Side-chain swaps in an antibody against ThiS

The target is the bacterial thiamine biosynthesis protein ThiS: MNLIINGENREIIHSSTVLELLQELSLNPEITIVERNLEIVGKELYGNEPIAAGDAIEIIRFMGGG

The starting antibody Fv, numbered sequentially along each chain, is: VH: QVQLQQSGGGLVQPGGSMKIFCAASGFSFSLVRMDWVRQSPEKGLEWVAEIQSFLTDGETYYAESVKGRFTITRDDSKSRMSLQMNSLRAEDTGIYYCSGQLNFMLYWGQGTTVTVSS VL: DIQLTQTPLSLPVSLGDQASISCRSSQSLQLLFGLQLLHWYLQKPGQSPKLLIYKASKRESGVPDRFSGSGSGTDFTLKISSVEAEDLGVYFCSQSLSPFTFGGGTKLEIK

This is the structural model for those sequences.
């Protein structure tokens, strides 16, 4: 499926949830914040939050200073 | 299918420089952080350097043994990663593998031998 | 850096034997959602390492059922239920929680 990830259209092959997306991209869910369609997805919801073609996903940073 | 095709390598004198390359296909290269891992009889498999994807601003990380001497770079438009190796030492001798991290696992290129010897 | 200690370093077997390889981590490799960031590779002579087991217990596509992985946290085991000639080589564990580190390897060889 195609997602808009950090403003760029990208093909994702093996994911149907936010958690699966983070795994496909090798991103540690404990230090990664995800917005889906302009709403922050709480970490406890990563395993059950679906993703669909055309979703706007924003990957927001590791802890770097704050 | 994931393919990582390496090029470069060979014999170089101590203090010399060399650049090695990795061309990737079969995945969305720009979304994948990339690594170099080397192998020698003395140290086994040893992580060398990592370059993050654009999702984490292309940040680079180096093993302490190579900091200041090696530079990892990527060109997402060409699906290509490079390792510039300067001030080479005998202990840098080994087989260098490029790797992509997919689903927290390494996928490996075929290996490129770098030999640092007089 | 996270240290991975493999035992044994050499494992002589007869074909058909069961083989067991241990990997111990200096710190927990478990993340949220039960993720265990420990993986097993086989390297045959002249080849690059090849993924066998990922996330402690999941077999990579095409890996035979005789391979199984178990463990969590700091202690992990790779088992081969009945060794075949194609299984000979060096087995490595690897962790992906921080910069990748590798175990020292276990050479599976015919006694």
């Amino acid at each position: 499926m195609n997602l808009i990830i950090n403003g760029e259209n990208r093909e994702i092959i093996h994911s149907s949830t936010v958690l699966e997306l983070l795994q496909e991209l090798s991103l540690n869910p404990e230090i990664t914040i995800v917005e889906r369609n302009l709403e922050i997805v709480g970490k406890e919801l990563y395993g059950n939050e679906p993703i669909a073609a055309g979703d706007a996903i924003e990957i927001i940073r590791f802890m770097g200073g704050g | 299918q994931v393919q990582l095709q390496q090029s470069g390598g060979g014999l170089v004198q101590p203090g010399g420089s060399m650049k090695i390359f990795c061309a990737a296909s079969g995945f969305s290269f720009s979304l994948v952080r990339m690594d170099w891992v080397r192998q020698s009889p003395e140290k086994g498999l040893e992580w060398v350097a990592e370059i993050q994807s654009f999702l984490t601003d292309g940040e680079t990380y180096y093993a302490e043994s190579v900091k200041g001497r090696f530079t990892i770079t990527r060109d997402d438009s060409k699906s290509r990663m490079s390792l510039q190796m300067n001030s080479l030492r005998a202990e840098d001798t080994g087989i260098y593998y490029c790797s992509g991290q997919l689903n927290f696992m390494l996928y490996w290129g075929q290996g490129t031998t770098v030999t640092v010897s007089s | 850096d996270i240290q991975l200690t493999q035992t044994p370093l050499s494992l002589p077997v007869s074909l058909g034997d069961q083989a067991s390889i241990s990997c111990r981590s200096s710190q927990s490799l478990q993340l949220l959602f039960g993720l265990q960031l420990l993986h097993w590779y086989l390297q045959k002579p002249g080849q690059s390492p090849k993924l066998l087991i990922y996330k402690a217990s999941k077999r990579e596509s095409g890996v035979p059922d005789r391979f199984s992985g178990s463990g969590s946290g700091t202690d992990f085991t790779l088992k081969i239920s009945s060794v075949e000639a194609e299984d000979l080589g060096v087995y490595f564990c690897s962790q992906s929680l921080s910069p990748f580190t590798f175990g020292g390897g276990t050479k599976l060889e015919i006694k």

All structures and changes in binding described here come from computation, not measurement.

What happens with heavy-chain Phe104→Leu? The design is predicted to bind far worse, and Phe stays. In CDR-H3, Phe104 lies against the target's Gln23, Ser26, Leu27 and Asn28, and its backbone hydrogen-bonds to Ser26. With Leu, the antibody has no reliable placement on the target. The broad ring may supply a surface that a smaller, branched side chain cannot.

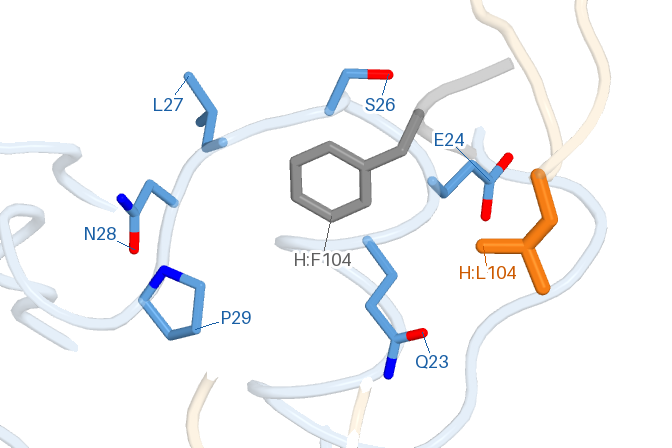
Heavy-chain Phe104→Leu, overlaid on the earlier pose near target Gln23, Ser26, Leu27 and Asn28, with the old side chain gray, the new one orange and target residues blue. Throughout, dashed lines are the polar contacts of just the one model drawn; the description keeps to bonds found in a majority of the models.

How does heavy-chain Leu55→Ile fare? It is predicted to bind better and becomes the best design so far. This CDR-H2 leucine touches the target's Ile5 and Asn6. Ile reaches Ile5, Leu25 and Ile59, and its backbone hydrogen-bonds to Asn6. Branching closer to the backbone seems to suit this hydrophobic cluster, enough to outweigh losses elsewhere, including hydrogen bonds from heavy-chain Ser28 and Asn103 to the target's backbone.

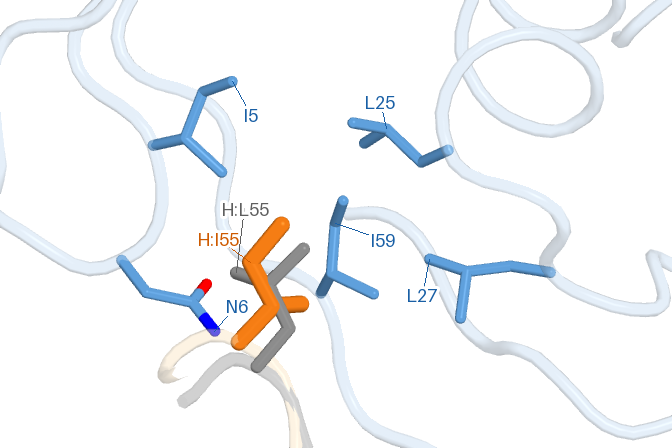
Heavy-chain Leu55→Ile with target Ile5, Asn6, Leu25 and Ile59.

What about light-chain Leu31→Phe, in CDR-L1? Predicted binding is much worse, so Leu remains. It rests against Asn28 and Glu30 in a target loop, whereas the Phe design finds no dependable pose. The ring may be too bulky here, though there are no new contacts to confirm that.

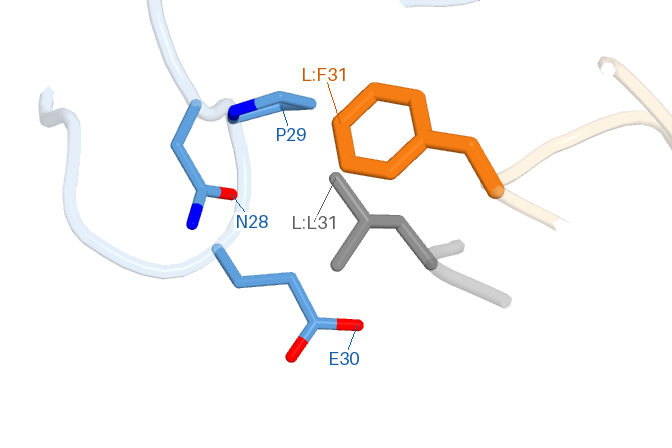
Light-chain Leu31→Phe beside target Asn28, Pro29 and Glu30.

Does heavy-chain Gln52→Glu change anything? This design is predicted to bind better, and the swap joins Ile55 in the best design so far. In CDR-H2, Gln52 hydrogen-bonds to the target's Arg61. Glu has nearly the same shape but carries a negative charge, turning the contact into a salt bridge, which probably explains the gain.

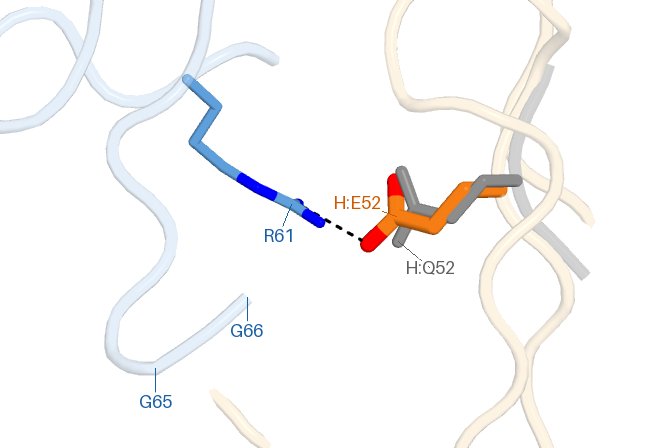
Heavy-chain Gln52→Glu with target Arg61.

And heavy-chain Asp57→Tyr, further along that loop? The design is predicted to bind about as well as before, and the swap is not kept. Asp57 has no lasting contact with the target, and Tyr only grazes the target's Ile59. Neither side chain appears to contribute much.

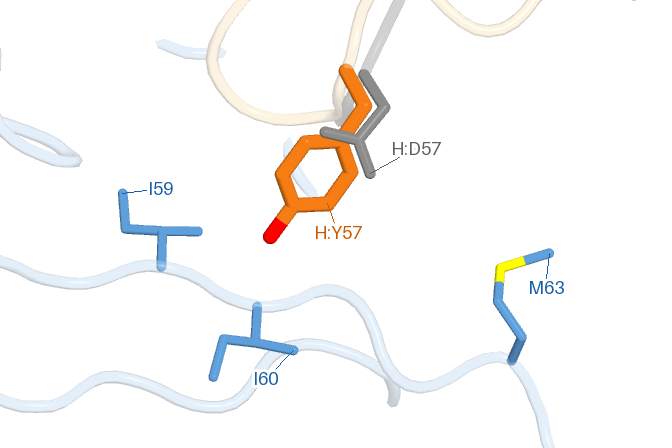
Heavy-chain Asp57→Tyr near target Ile59, Ile60 and Met63.

What does heavy-chain Ser30→Tyr do in CDR-H1? It is predicted to bind worse, leaving Ser in place. The small serine hydrogen-bonds to the target's Arg10, while Tyr leans against that arginine without the bond. Aromatic rings often pair well with arginine, but here the hydrogen bond seems to be worth more.

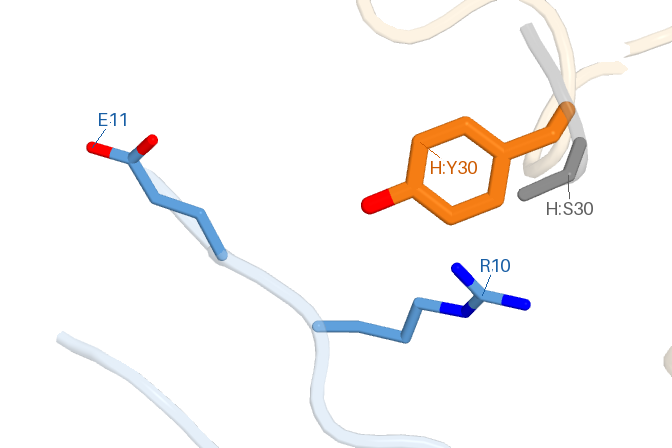
Heavy-chain Ser30→Tyr beside target Arg10 and Glu11.

How does light-chain Leu32→Asp turn out? The prediction is for worse binding, and Leu is retained. This CDR-L1 residue sits against the target's Glu30 and hydrogen-bonds to it through the backbone. Asp preserves both contacts and forms a salt bridge with the target's Lys43, which light-chain Phe33 now touches too. But it also puts a negative charge next to Glu30, and that repulsion may cost more than the bridge returns.

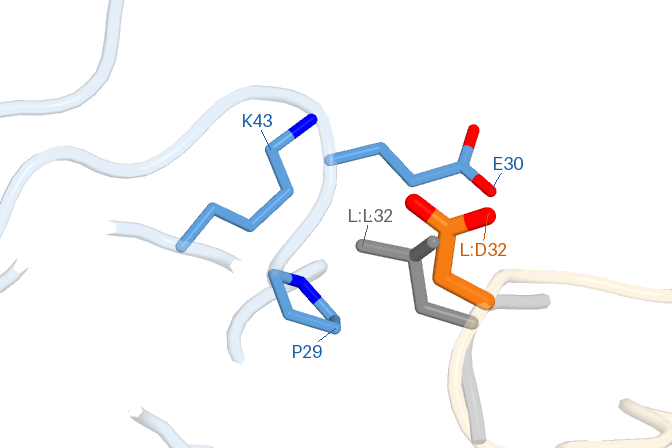
Light-chain Leu32→Asp with target Pro29, Glu30 and Lys43.

What follows from heavy-chain Glu52→Val? The design is predicted to bind far worse, so Glu carries on. Short, nonpolar Val hardly reaches the target's Arg61, and the salt bridge disappears. An added contact between heavy-chain Phe104 and the target's Asn28 does not compensate. The three residues tried here suggest that Arg61 wants a polar partner, preferably a charged one.

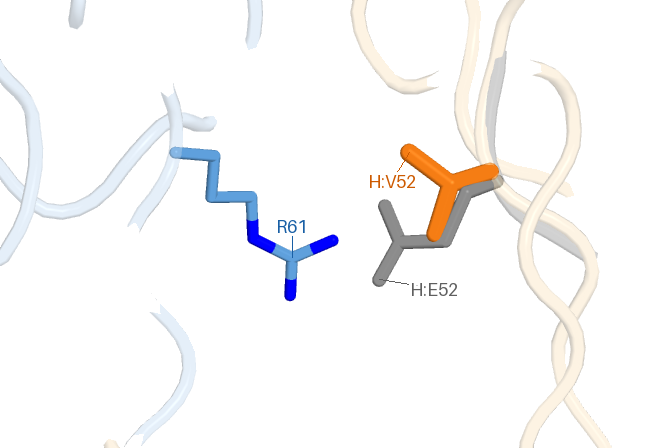
Heavy-chain Glu52→Val with target Arg61.

Where does light-chain Leu35→Asn lead? It leads to much worse predicted binding and is dropped. Leu35, in CDR-L1, presses against the target's Gln23, which Asn only brushes. Light-chain Lys55 also loses its hydrogen bond to Gln23. Although that target residue is polar, it seems to benefit from a nonpolar neighbor holding it in position.

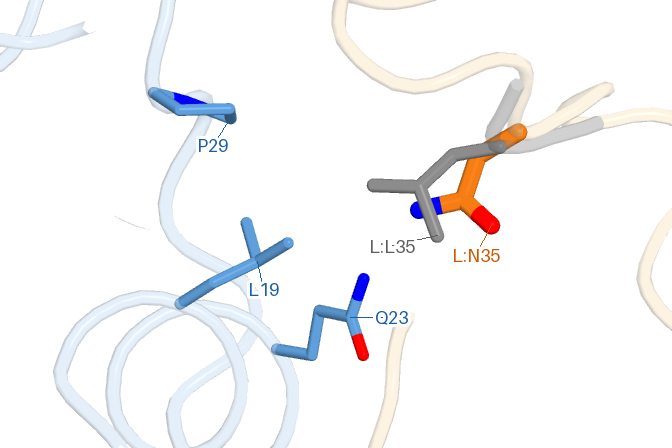
Light-chain Leu35→Asn near target Leu19, Gln23 and Pro29.

What is the effect of heavy-chain Phe104→His? This design is predicted to bind far worse, and Phe stays. His keeps the packing against the target's Gln23, Ser26 and Leu27 and the backbone bond to Ser26. It even adds hydrogen bonds to Gln23 and the backbone of Leu27, so the contacts alone do not explain the drop. Burying a polar ring may be costly. With the Leu result, this suggests the site prefers a ring that is also hydrophobic.

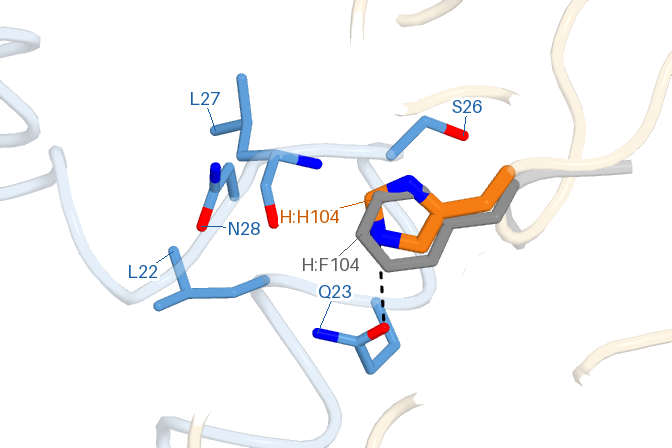
Heavy-chain Phe104→His with target Gln23, Ser26 and Leu27.

What comes of heavy-chain Phe54→Tyr, in CDR-H2? It is predicted to bind better, giving a new best design so far alongside Glu52 and Ile55. Phe54 lies against the target's Glu8. Tyr keeps that contact, also touches Arg10 and hydrogen-bonds to the backbone of Ile5. The added hydroxyl plausibly anchors the ring to this target strand without sacrificing any packing.

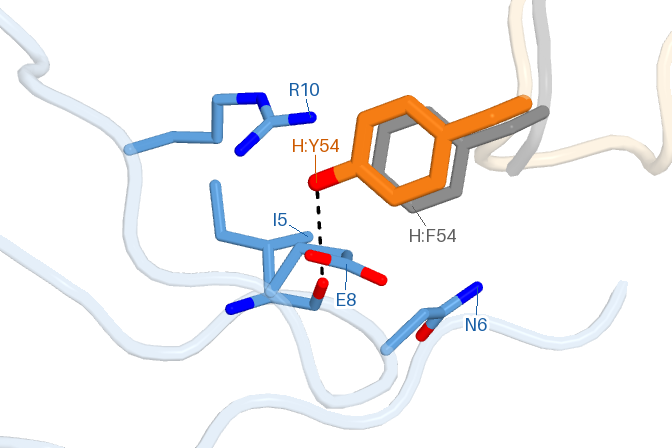
Heavy-chain Phe54→Tyr with target Ile5, Glu8 and Arg10.

How about light-chain Leu35→Trp? Binding is predicted to be worse, so Leu holds its place. Leu35 now touches the target's Gln23 and Pro29, and Trp extends that to Leu19. Across the interface, however, heavy-chain Arg33 stops packing against the target's Ser26. The large ring may shift the antibody's seating. Since Asn also does poorly, a medium-sized hydrophobic residue looks most suitable.

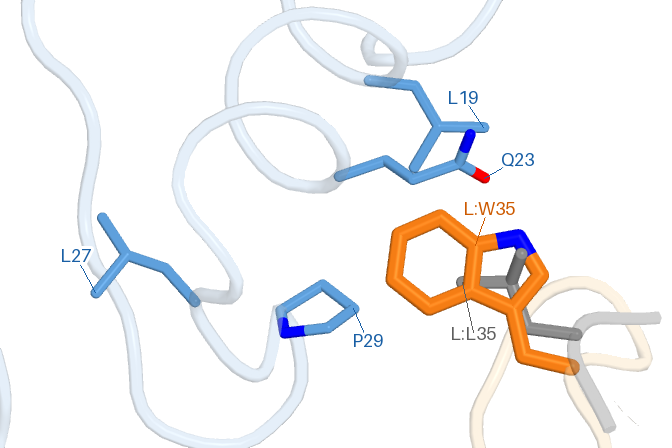
Light-chain Leu35→Trp with target Leu19, Gln23 and Pro29.

What happens with heavy-chain Ile55→Leu, now that its neighbors have changed? The design is predicted to bind worse, and Ile is kept. Leu again touches only the target's Ile5 and Asn6, giving up Leu25, Ile59 and the backbone bond to Asn6. Because the two side chains are isomers, the preference points to shape, and it holds with Glu52 and Tyr54 present.

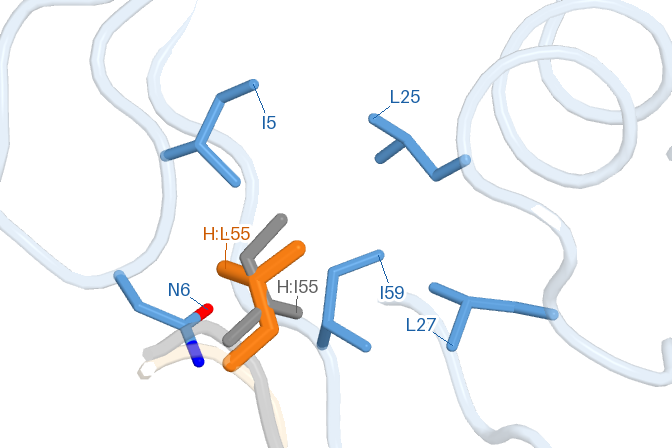
Heavy-chain Ile55→Leu with target Ile5, Asn6, Leu25 and Ile59.

How does heavy-chain Asn103→His perform in CDR-H3? It is predicted to bind worse and is set aside. Asn103 rests on the target's Gln23, with a backbone hydrogen bond to Ser26. His keeps that bond, moves its packing to Glu24 and adds backbone-to-backbone bonds with Gln23 and Glu24. Heavy-chain Ser28 and Phe104 gain contacts too, but heavy-chain Arg33 no longer lies against the target's Ser26, nor Ile55 against Leu25. That lost packing may matter more than the gains.

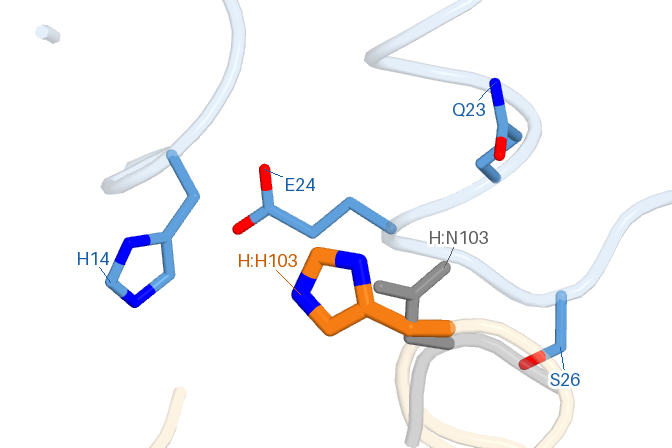
Heavy-chain Asn103→His near target Gln23, Glu24 and Ser26.

What does light-chain Leu31→Tyr bring? Predicted binding is far worse, and Leu stays. Where Leu fits against the target's Asn28 and Glu30, Tyr leaves the complex without a trustworthy pose, just as Phe does. Adding a hydroxyl does not help, which suggests that the ring's size or shape is the difficulty.

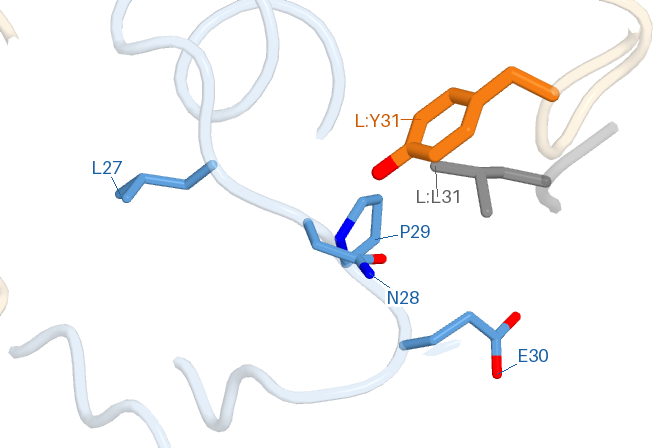
Light-chain Leu31→Tyr beside target Asn28, Pro29 and Glu30.

And light-chain Phe33→Ser, in the same loop? This design is predicted to bind much worse, so Phe is retained. Its ring meets the target's Leu19 and Tyr46, while Ser makes no consistent contact. The hydrogen bond from light-chain Lys55 to the target's Gln23 also goes. The ring probably both covers a hydrophobic patch and steadies the light chain on the target.

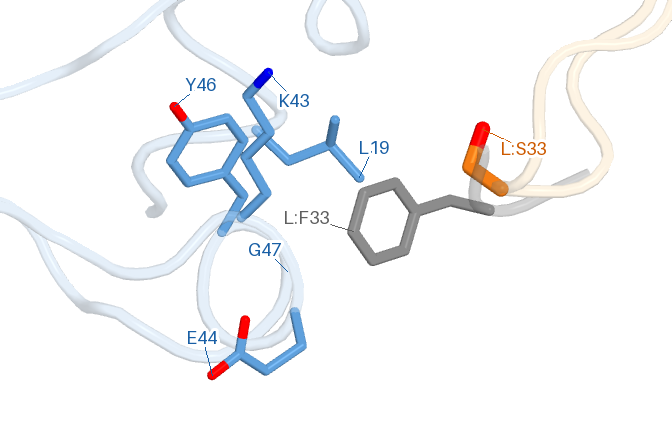
Light-chain Phe33→Ser near target Leu19 and Tyr46.

What results from heavy-chain Ile55→Ala? It is predicted to bind far worse, and Ile remains. Ala keeps the backbone bond to the target's Asn6 but cannot reach Ile5, Leu25 or Ile59. Heavy-chain Ser30 loses its bond to the target's Arg10, and Tyr54 loses its hold on Ile5 and Glu8, despite new contacts from heavy-chain Tyr61 and Phe104. Filling the hydrophobic cluster seems to support the surrounding interactions too.

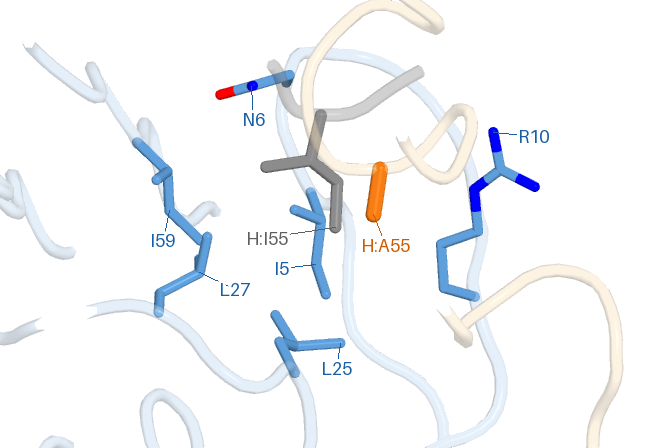
Heavy-chain Ile55→Ala with target Ile5, Asn6, Leu25 and Ile59.

The best design overall carries heavy-chain Gln52→Glu, Phe54→Tyr and Leu55→Ile, all in CDR-H2. It is predicted to bind far better than the start, with moderate confidence in the modelled interface.

Its sequence is: VH: QVQLQQSGGGLVQPGGSMKIFCAASGFSFSLVRMDWVRQSPEKGLEWVAEIESYITDGETYYAESVKGRFTITRDDSKSRMSLQMNSLRAEDTGIYYCSGQLNFMLYWGQGTTVTVSS VL: DIQLTQTPLSLPVSLGDQASISCRSSQSLQLLFGLQLLHWYLQKPGQSPKLLIYKASKRESGVPDRFSGSGSGTDFTLKISSVEAEDLGVYFCSQSLSPFTFGGGTKLEIK

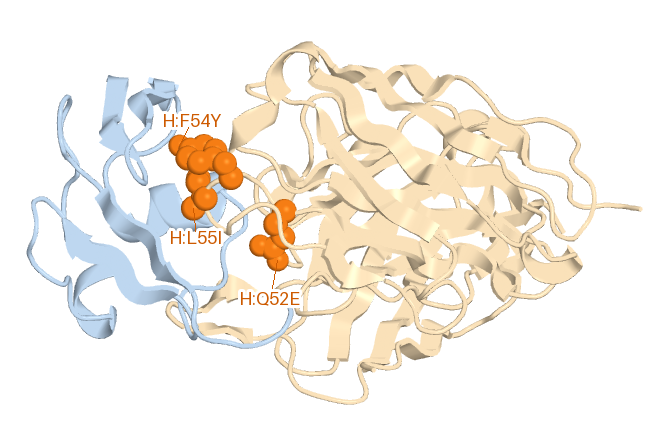
The final complex, with the target pale blue, the antibody pale orange and the changed side chains as orange spheres.

So what does ThiS want from a binder? On the heavy chain, the predictions favor Ile at 55 to fill the target's Ile5, Leu25 and Ile59 cluster, Tyr at 54 to bond with the backbone of Ile5, and Glu at 52 to pair with Arg61. They also favor a small hydrogen-bonding Ser at 30 for the target's Arg10, and compact Asn103 with hydrophobic, aromatic Phe104 around its Gln23 and Ser26. On the light chain, they favor Phe33 against the target's Leu19 and Tyr46, with leucines at 31, 32 and 35 along the surface from Gln23 to Glu30.

The predictions argue against aromatic rings at light-chain 31, a bulky or polar residue at light-chain 35, a negative charge beside the target's Glu30, and shrinking the hydrophobic anchors. Extra contacts alone are a poor guide: the favored swaps are small changes in shape, charge or hydrogen bonding at positions that already touch the target.